# Mutating an antibody Fv against a DUF6894 protein

The target was a DUF6894 domain-containing protein from Methylobacterium.

Target sequence: MPRYHFHIIDGRTLLDPEGVELPDAAGARDEALRLVGEILRDPVQSVAFGSRWRLEATDSAGNLLLGLDLSLPVAAPAGG

Starting Fv, with heavy chain (HC) and light chain (LC) each numbered sequentially: VH: QVQLQESGAELVRPGASVKLSCKASGYTATNAIFNWVKQRPGQGLEWIGNIRLLDDITNYNQKFKDKATLTVDKSSNTAYIQLSSPTSEDSAVYYCTRQFVVSVYWGQGTTLTVSA VL: DIQLTQSPALMSASPGEKVTMTCSASSSVDMLYWYQQKPRSSPKPWIYLGSILASGVPARFSGSGSGTSYSLTISSMEAEDAATYYCQQLDSTPYTFGGGTKLELK

All structures and binding effects here were computational predictions, with no experimental measurements behind them.

## The heavy-chain loops and the target's helices

The first trial changed HC Y to W at position 27, T to I at 28, and Y to R at 105. In CDR-H1, Y27 had rested against target E38 and T28 had grazed it, while Y105 in CDR-H3 hydrogen-bonded to target D42. The combination was predicted to be deleterious, and the starting Fv remained the working design. No reliable binding pose emerged, and no single mutation could be blamed.

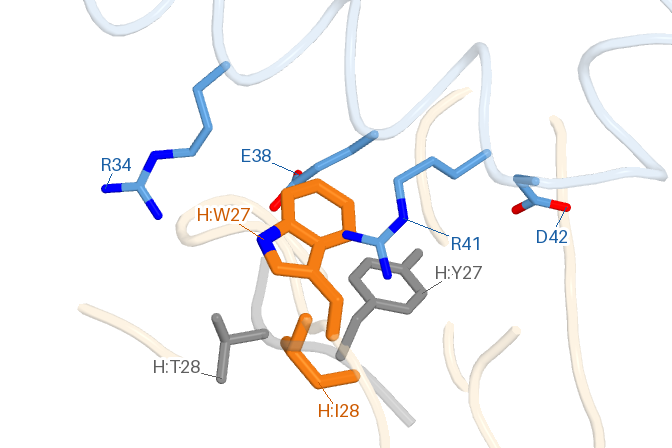
HC Y27W and T28I, overlaid on the earlier pose near target R34, E38, R41 and D42, with old side chains gray, new ones orange and target residues blue. Throughout, dashed lines are the polar contacts of just the one model drawn; the discussion ignores those that don't recur across predictions.

Trial 2 changed HC V to I at position 101, a CDR-H3 residue nestled against target I8, I39 and F49. The predicted effect was neutral, and valine stayed. Isoleucine touched the same residues, although HC T30 lost its hydrogen bond to target E31. This hydrophobic patch apparently tolerated an extra carbon without rewarding it.

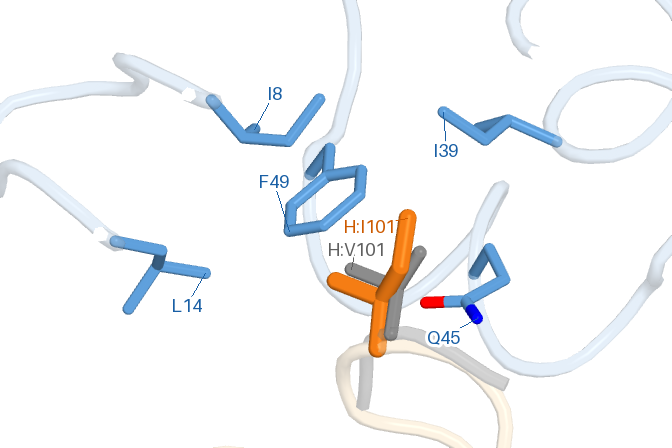
HC V101I beside target I8, I39 and F49.

Trial 3 combined HC F to Q at position 100 with LC Y to L at 48 and L to P at 53. HC F100 had lain against target L35, E38 and I39, its backbone hydrogen-bonding to target Q45. LC Y48, in the framework, touched target V44, while LC L53 made no lasting contact. Predicted to be strongly deleterious, the set was dropped. The complex could not be modelled confidently. Removing aromatic packing was a plausible cause, but proline might also have distorted CDR-L2.

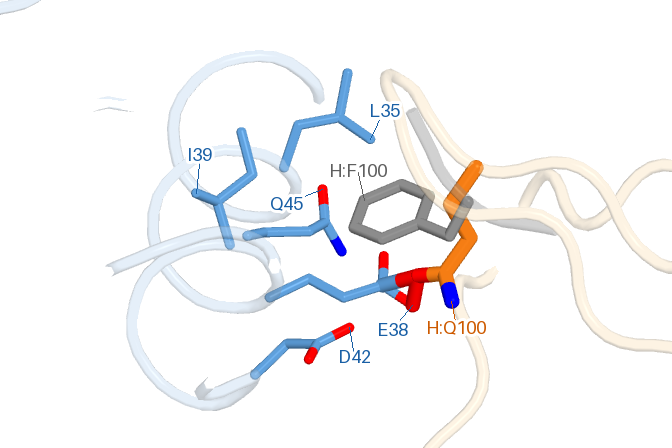
HC F100Q near target L35, E38, I39 and Q45.

Trial 4 changed HC T to E at position 28, S to I at 103, and Y to E at 105. T28 had skimmed target E38. S103 had contacted target V44 and hydrogen-bonded to Q45 and D42, the latter also a partner of HC Y105. These mutations were predicted to be highly deleterious and were discarded. No dependable pose was found, perhaps because they removed hydrogen-bond donors and brought negative charge toward acidic target residues.

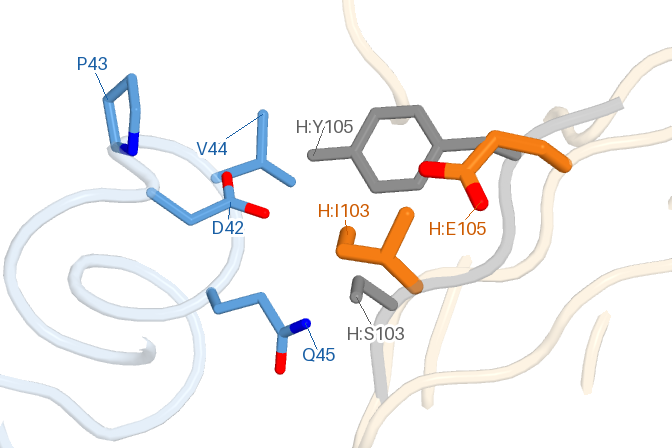
HC S103I and Y105E near target D42, V44 and Q45.

## CDR-H1, CDR-H3 and the light-chain edge

Trial 5 changed HC N to H at position 31, HC S to Y at 103, and LC M to R at 31. HC N31 had only brushed target E31 and L35, HC S103 had touched target V44 and bonded to D42 and Q45, and LC M31 had no stable partner. Together they were predicted to be beneficial, and all three entered the working design.

HC H31 now hydrogen-bonded to target E31 and pressed against both E31 and L35. HC Y103 lay on target V44 and Q45 without serine's hydrogen bonds. LC R31, in CDR-L1, reached a target loop, touching L14 and bonding to the backbone of L15. Elsewhere, HC T30 switched its hydrogen bond from target E31 to E38, HC Y105 released target D42, and LC L49 gained packing with target L14. The broader coverage may have outweighed the lost bonds, though this trial could not divide the credit.

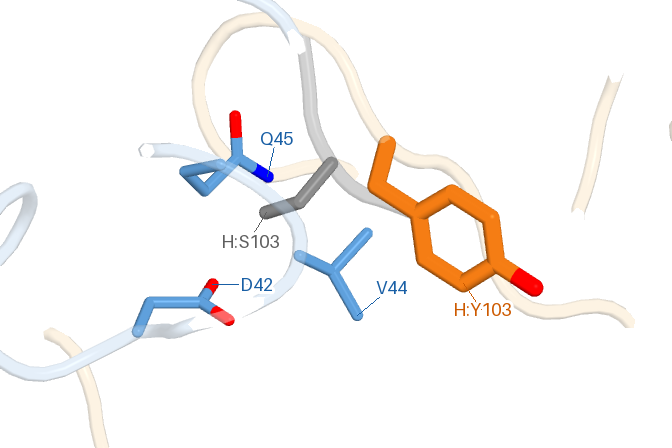
HC S103Y beside target D42, V44 and Q45.

Trial 6 changed LC L to Y at position 49 in CDR-L2. The leucine had leaned on target R12 and L14, with a backbone hydrogen bond to R12. The prediction was strongly deleterious, so leucine was retained. The variant had no trustworthy pose, suggesting that a rigid aromatic ring fitted poorly against this loop.

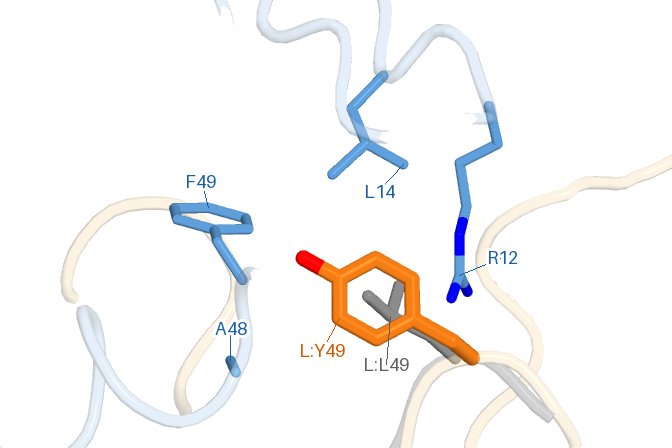
LC L49Y, overlaid on the earlier pose near target R12, L14 and F49.

## CDR-H2 and the neighboring heavy-chain loops

Trial 7 changed HC Y to F at position 27, R to K at 52, and Y to R at 103. In the working design, Y27 touched and hydrogen-bonded to target D42, and Y103 covered target V44 and Q45. R52, in CDR-H2, bonded to the backbone of target G19 while sitting near the like-charged target R3. The set was predicted to be severely deleterious and was not kept. Its pose was uncertain. Losing the hydroxyl at 27, the guanidinium group at 52 or the ring at 103 could each have mattered.

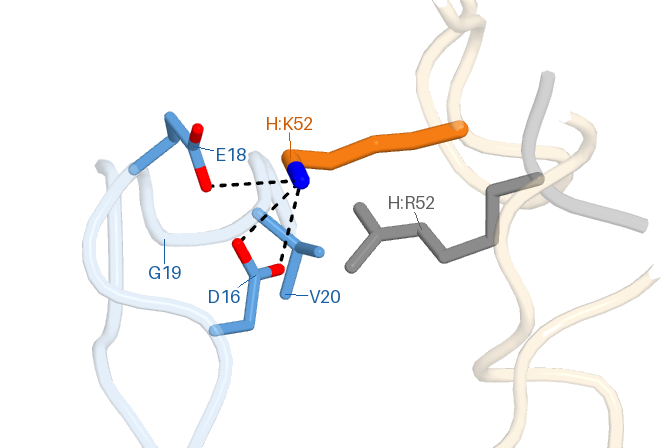
HC R52K near target E18, G19 and V20.

Trial 8 changed HC L to T at position 54, V to I at 102, and Y to Q at 103. L54 had contacted target V20, and Y103 target V44 and Q45. V102 had sat against target A48 and F49, its backbone bonded to Q45. A large deleterious effect was predicted, leaving the working design unchanged. No convincing pose formed, possibly because threonine and glutamine offered less nonpolar surface.

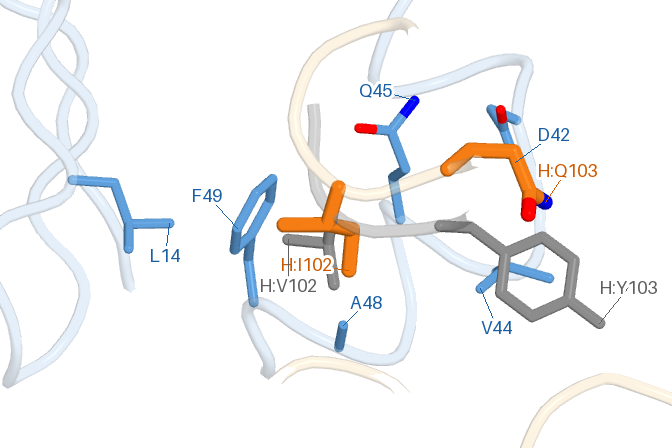
HC V102I and Y103Q near target V44, Q45, A48 and F49.

Trial 9 changed HC R to L at position 52, N to E at 59, and V to L at 101. R52 had bonded to the target G19 backbone near R3, N59 had bonded to target E18, and V101 had touched target I39 and F49. This combination was predicted to be strongly deleterious and was set aside.

The pose shifted. HC L52 met target E18, HC E59 had no steady partner, and HC L101 touched target I39 and Q45 instead of F49. HC D55 gained a salt bridge with target R3, but HC Y27 and T30 lost contacts with target D42 and E38, respectively. Any relief from removing the positive charge near R3 was apparently outweighed, perhaps by lost hydrogen bonds and repulsion between HC E59 and target E18.

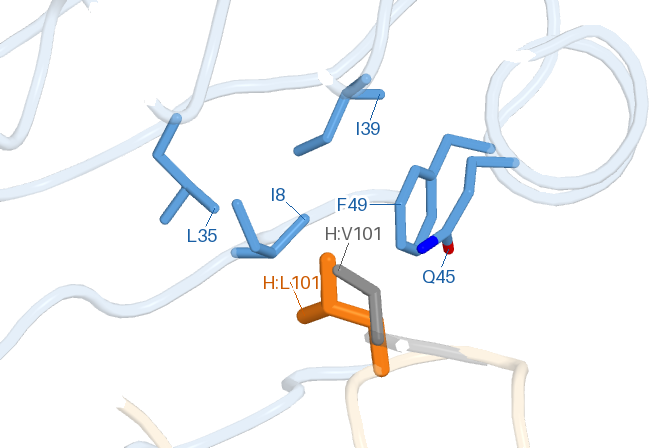
HC V101L among target I39, Q45 and F49.

## The binder's contacts around target L14 and F49

Trial 10 changed LC L to W at position 49, where leucine had contacted target R12 and L14 and bonded to R12 through its backbone. Tryptophan was predicted to be highly deleterious and was rejected. It touched target R12, L14 and also F49, but the backbone bond disappeared, as did the bond from LC R31 to target L15. HC Y27 also exchanged target D42 for R41. As with tyrosine, aromatic bulk seemed to disturb the fit, even though this ring found more to touch.

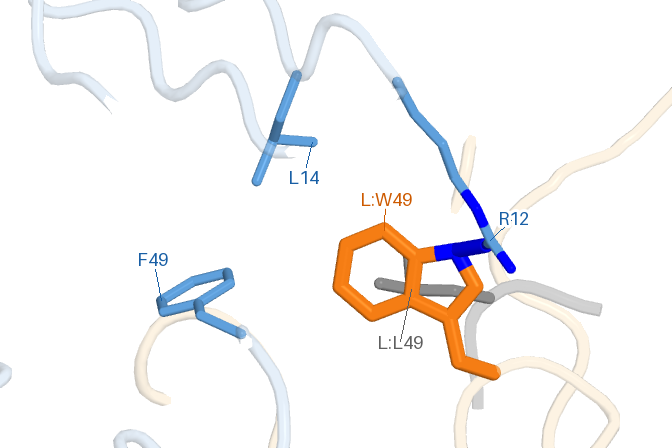
LC L49W beside target R12, L14 and F49.

Trial 11 revisited HC V to I at position 101, where valine now touched target I39 and F49. The mutation was again predicted to be neutral and was not adopted. Isoleucine additionally reached target I8, so either of these branched hydrophobic residues appeared to suit the site.

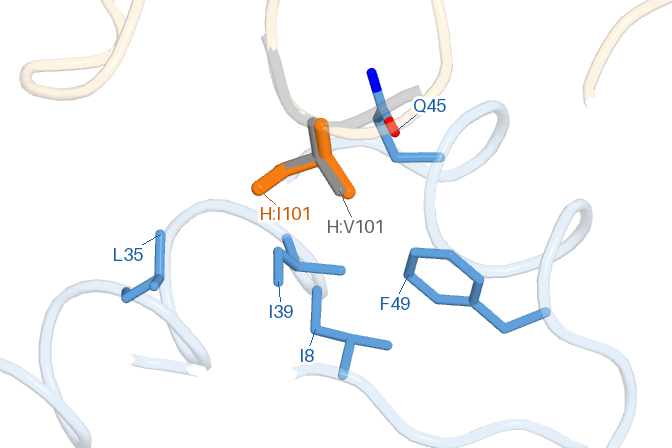
HC V101I among target I8, I39 and F49.

## The first and second CDRs

Trial 12 changed HC Y to H at position 27, R to T at 52, and L to V at 54. Their target partners had been D42, the G19 backbone and V20, respectively. The predicted result was severely deleterious, and none was carried forward. The pose could not be established. All three replacements were shorter and may have fallen short of those partners.

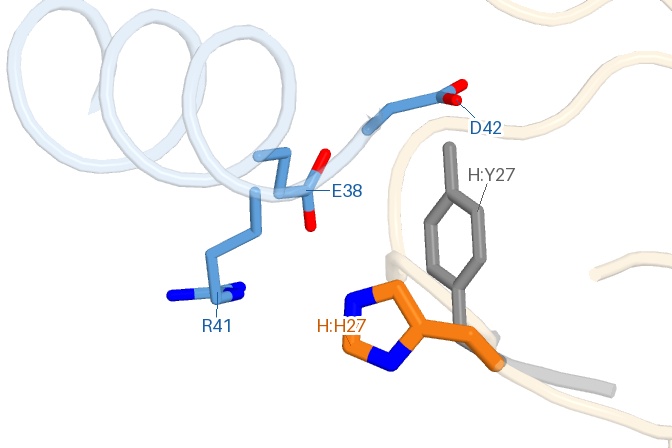
HC Y27H, overlaid on the earlier pose near target E38, R41 and D42.

Trial 13 changed HC H to N at position 31, restoring the starting residue. Histidine had hydrogen-bonded to target E31 and lain against E31 and L35. The reversion was predicted to be strongly deleterious, so histidine stayed. No reliable pose remained. This single mutation showed that the modelled working design depended on H31, although not that H31 alone explained the gain in trial 5.

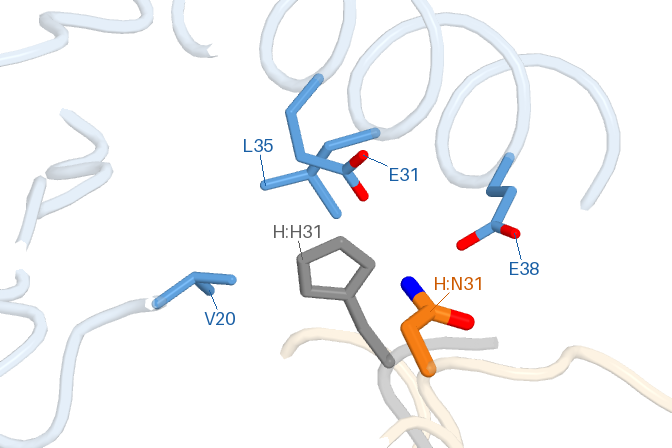
HC H31N, overlaid on the earlier pose near target E31, L35 and E38.

Trial 14 changed LC D to H at position 30, a CDR-L1 residue that only grazed target T13. Histidine was predicted to be deleterious, and aspartate was kept. The new side chain made equally slight contact with T13, so the contacts did not explain the decline.

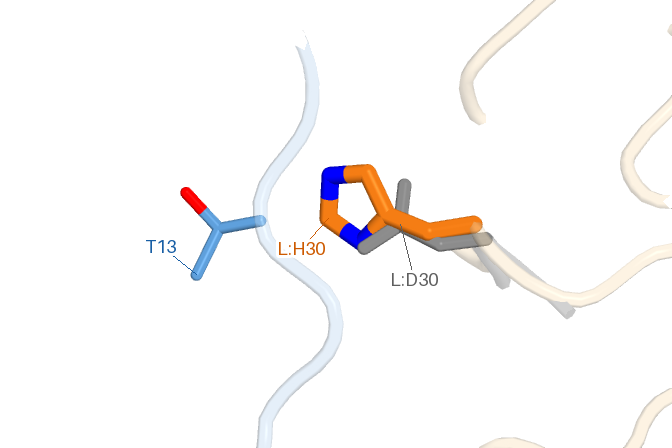
LC D30H beside target T13.

Trial 15 changed HC H to Y at position 31, replacing the ring that bonded to target E31 and touched L35. Predicted to be highly deleterious, tyrosine was not retained. It yielded no credible pose. Since both smaller asparagine and larger tyrosine fared poorly, the site probably suited histidine's particular combination of a compact ring and a well-placed hydrogen-bond donor.

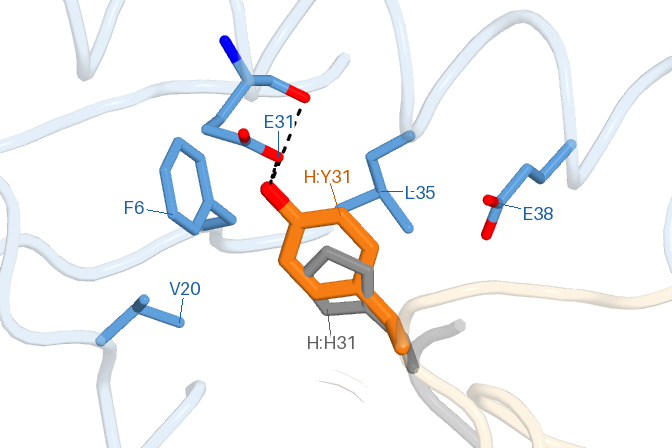
HC H31Y near target V20, E31, L35 and E38.

Trial 16 changed HC I to N at position 57 in CDR-H2, where isoleucine had rested on target E18. This mutation was predicted to be strongly beneficial and joined the working design. Asparagine made only marginal contact with E18. Farther away, HC Y27 traded its hydrogen bond to target D42 for one to the E38 backbone and gained packing with R41, while HC A29 settled against target E38. A polar residue may have been more comfortable beside the charged E18, but the local contacts did not account for so large a gain.

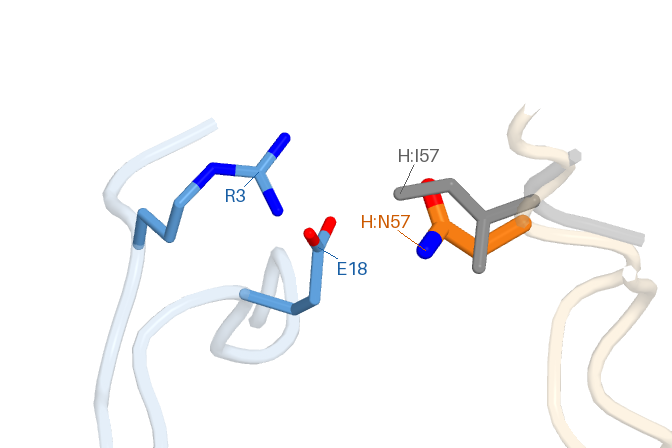
HC I57N near target R3 and E18.

## What the target wanted from a binder

The best design carried HC H31, N57 and Y103 together with LC R31. It was predicted to be a large improvement on the start, with a confidently modelled interface.

Final sequence: VH: QVQLQESGAELVRPGASVKLSCKASGYTATHAIFNWVKQRPGQGLEWIGNIRLLDDNTNYNQKFKDKATLTVDKSSNTAYIQLSSPTSEDSAVYYCTRQFVVYVYWGQGTTLTVSA VL: DIQLTQSPALMSASPGEKVTMTCSASSSVDRLYWYQQKPRSSPKPWIYLGSILASGVPARFSGSGSGTSYSLTISSMEAEDAATYYCQQLDSTPYTFGGGTKLELK

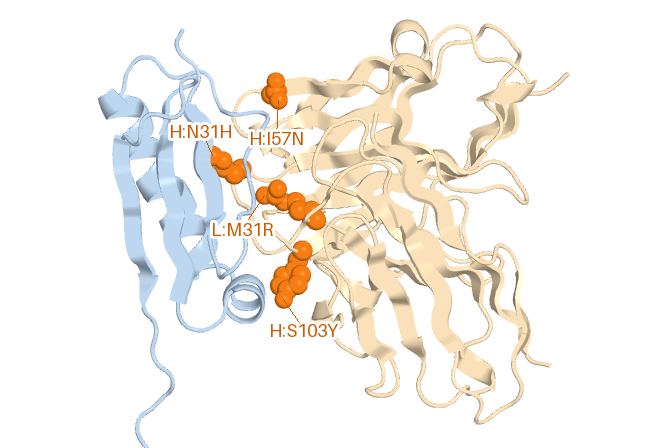
The whole final complex, with the target pale blue, the binder pale orange and side chains that differ from the start shown as orange spheres.

The predictions favored a hydrophobic CDR-H3 against the target's helices: HC F100 on target L35, E38 and I39, valine or isoleucine at HC 101 on I39 and F49, HC V102 on A48 and F49, and HC Y103 over V44 and Q45. The backbones of HC 100 and 102 bonded to target Q45.

Around this core, the clearest predicted preferences were histidine at HC 31 for target E31 and L35, asparagine over isoleucine at HC 57 near target E18, and leucine at LC 49 against target R12 and L14. HC Y27 and R52 and LC R31 supplied hydrogen bonds to the target backbone, and HC L54 covered target V20. These residues, like HC 100, 102 and 103, were changed only in combinations, so their individual importance remained uncertain.

The predictions disfavored large aromatics at LC 49, asparagine or tyrosine at HC 31, and histidine at LC 30. More tentatively, they argued against acidic side chains near target E18, E38 and D42, and against polar replacements within the CDR-H3 core.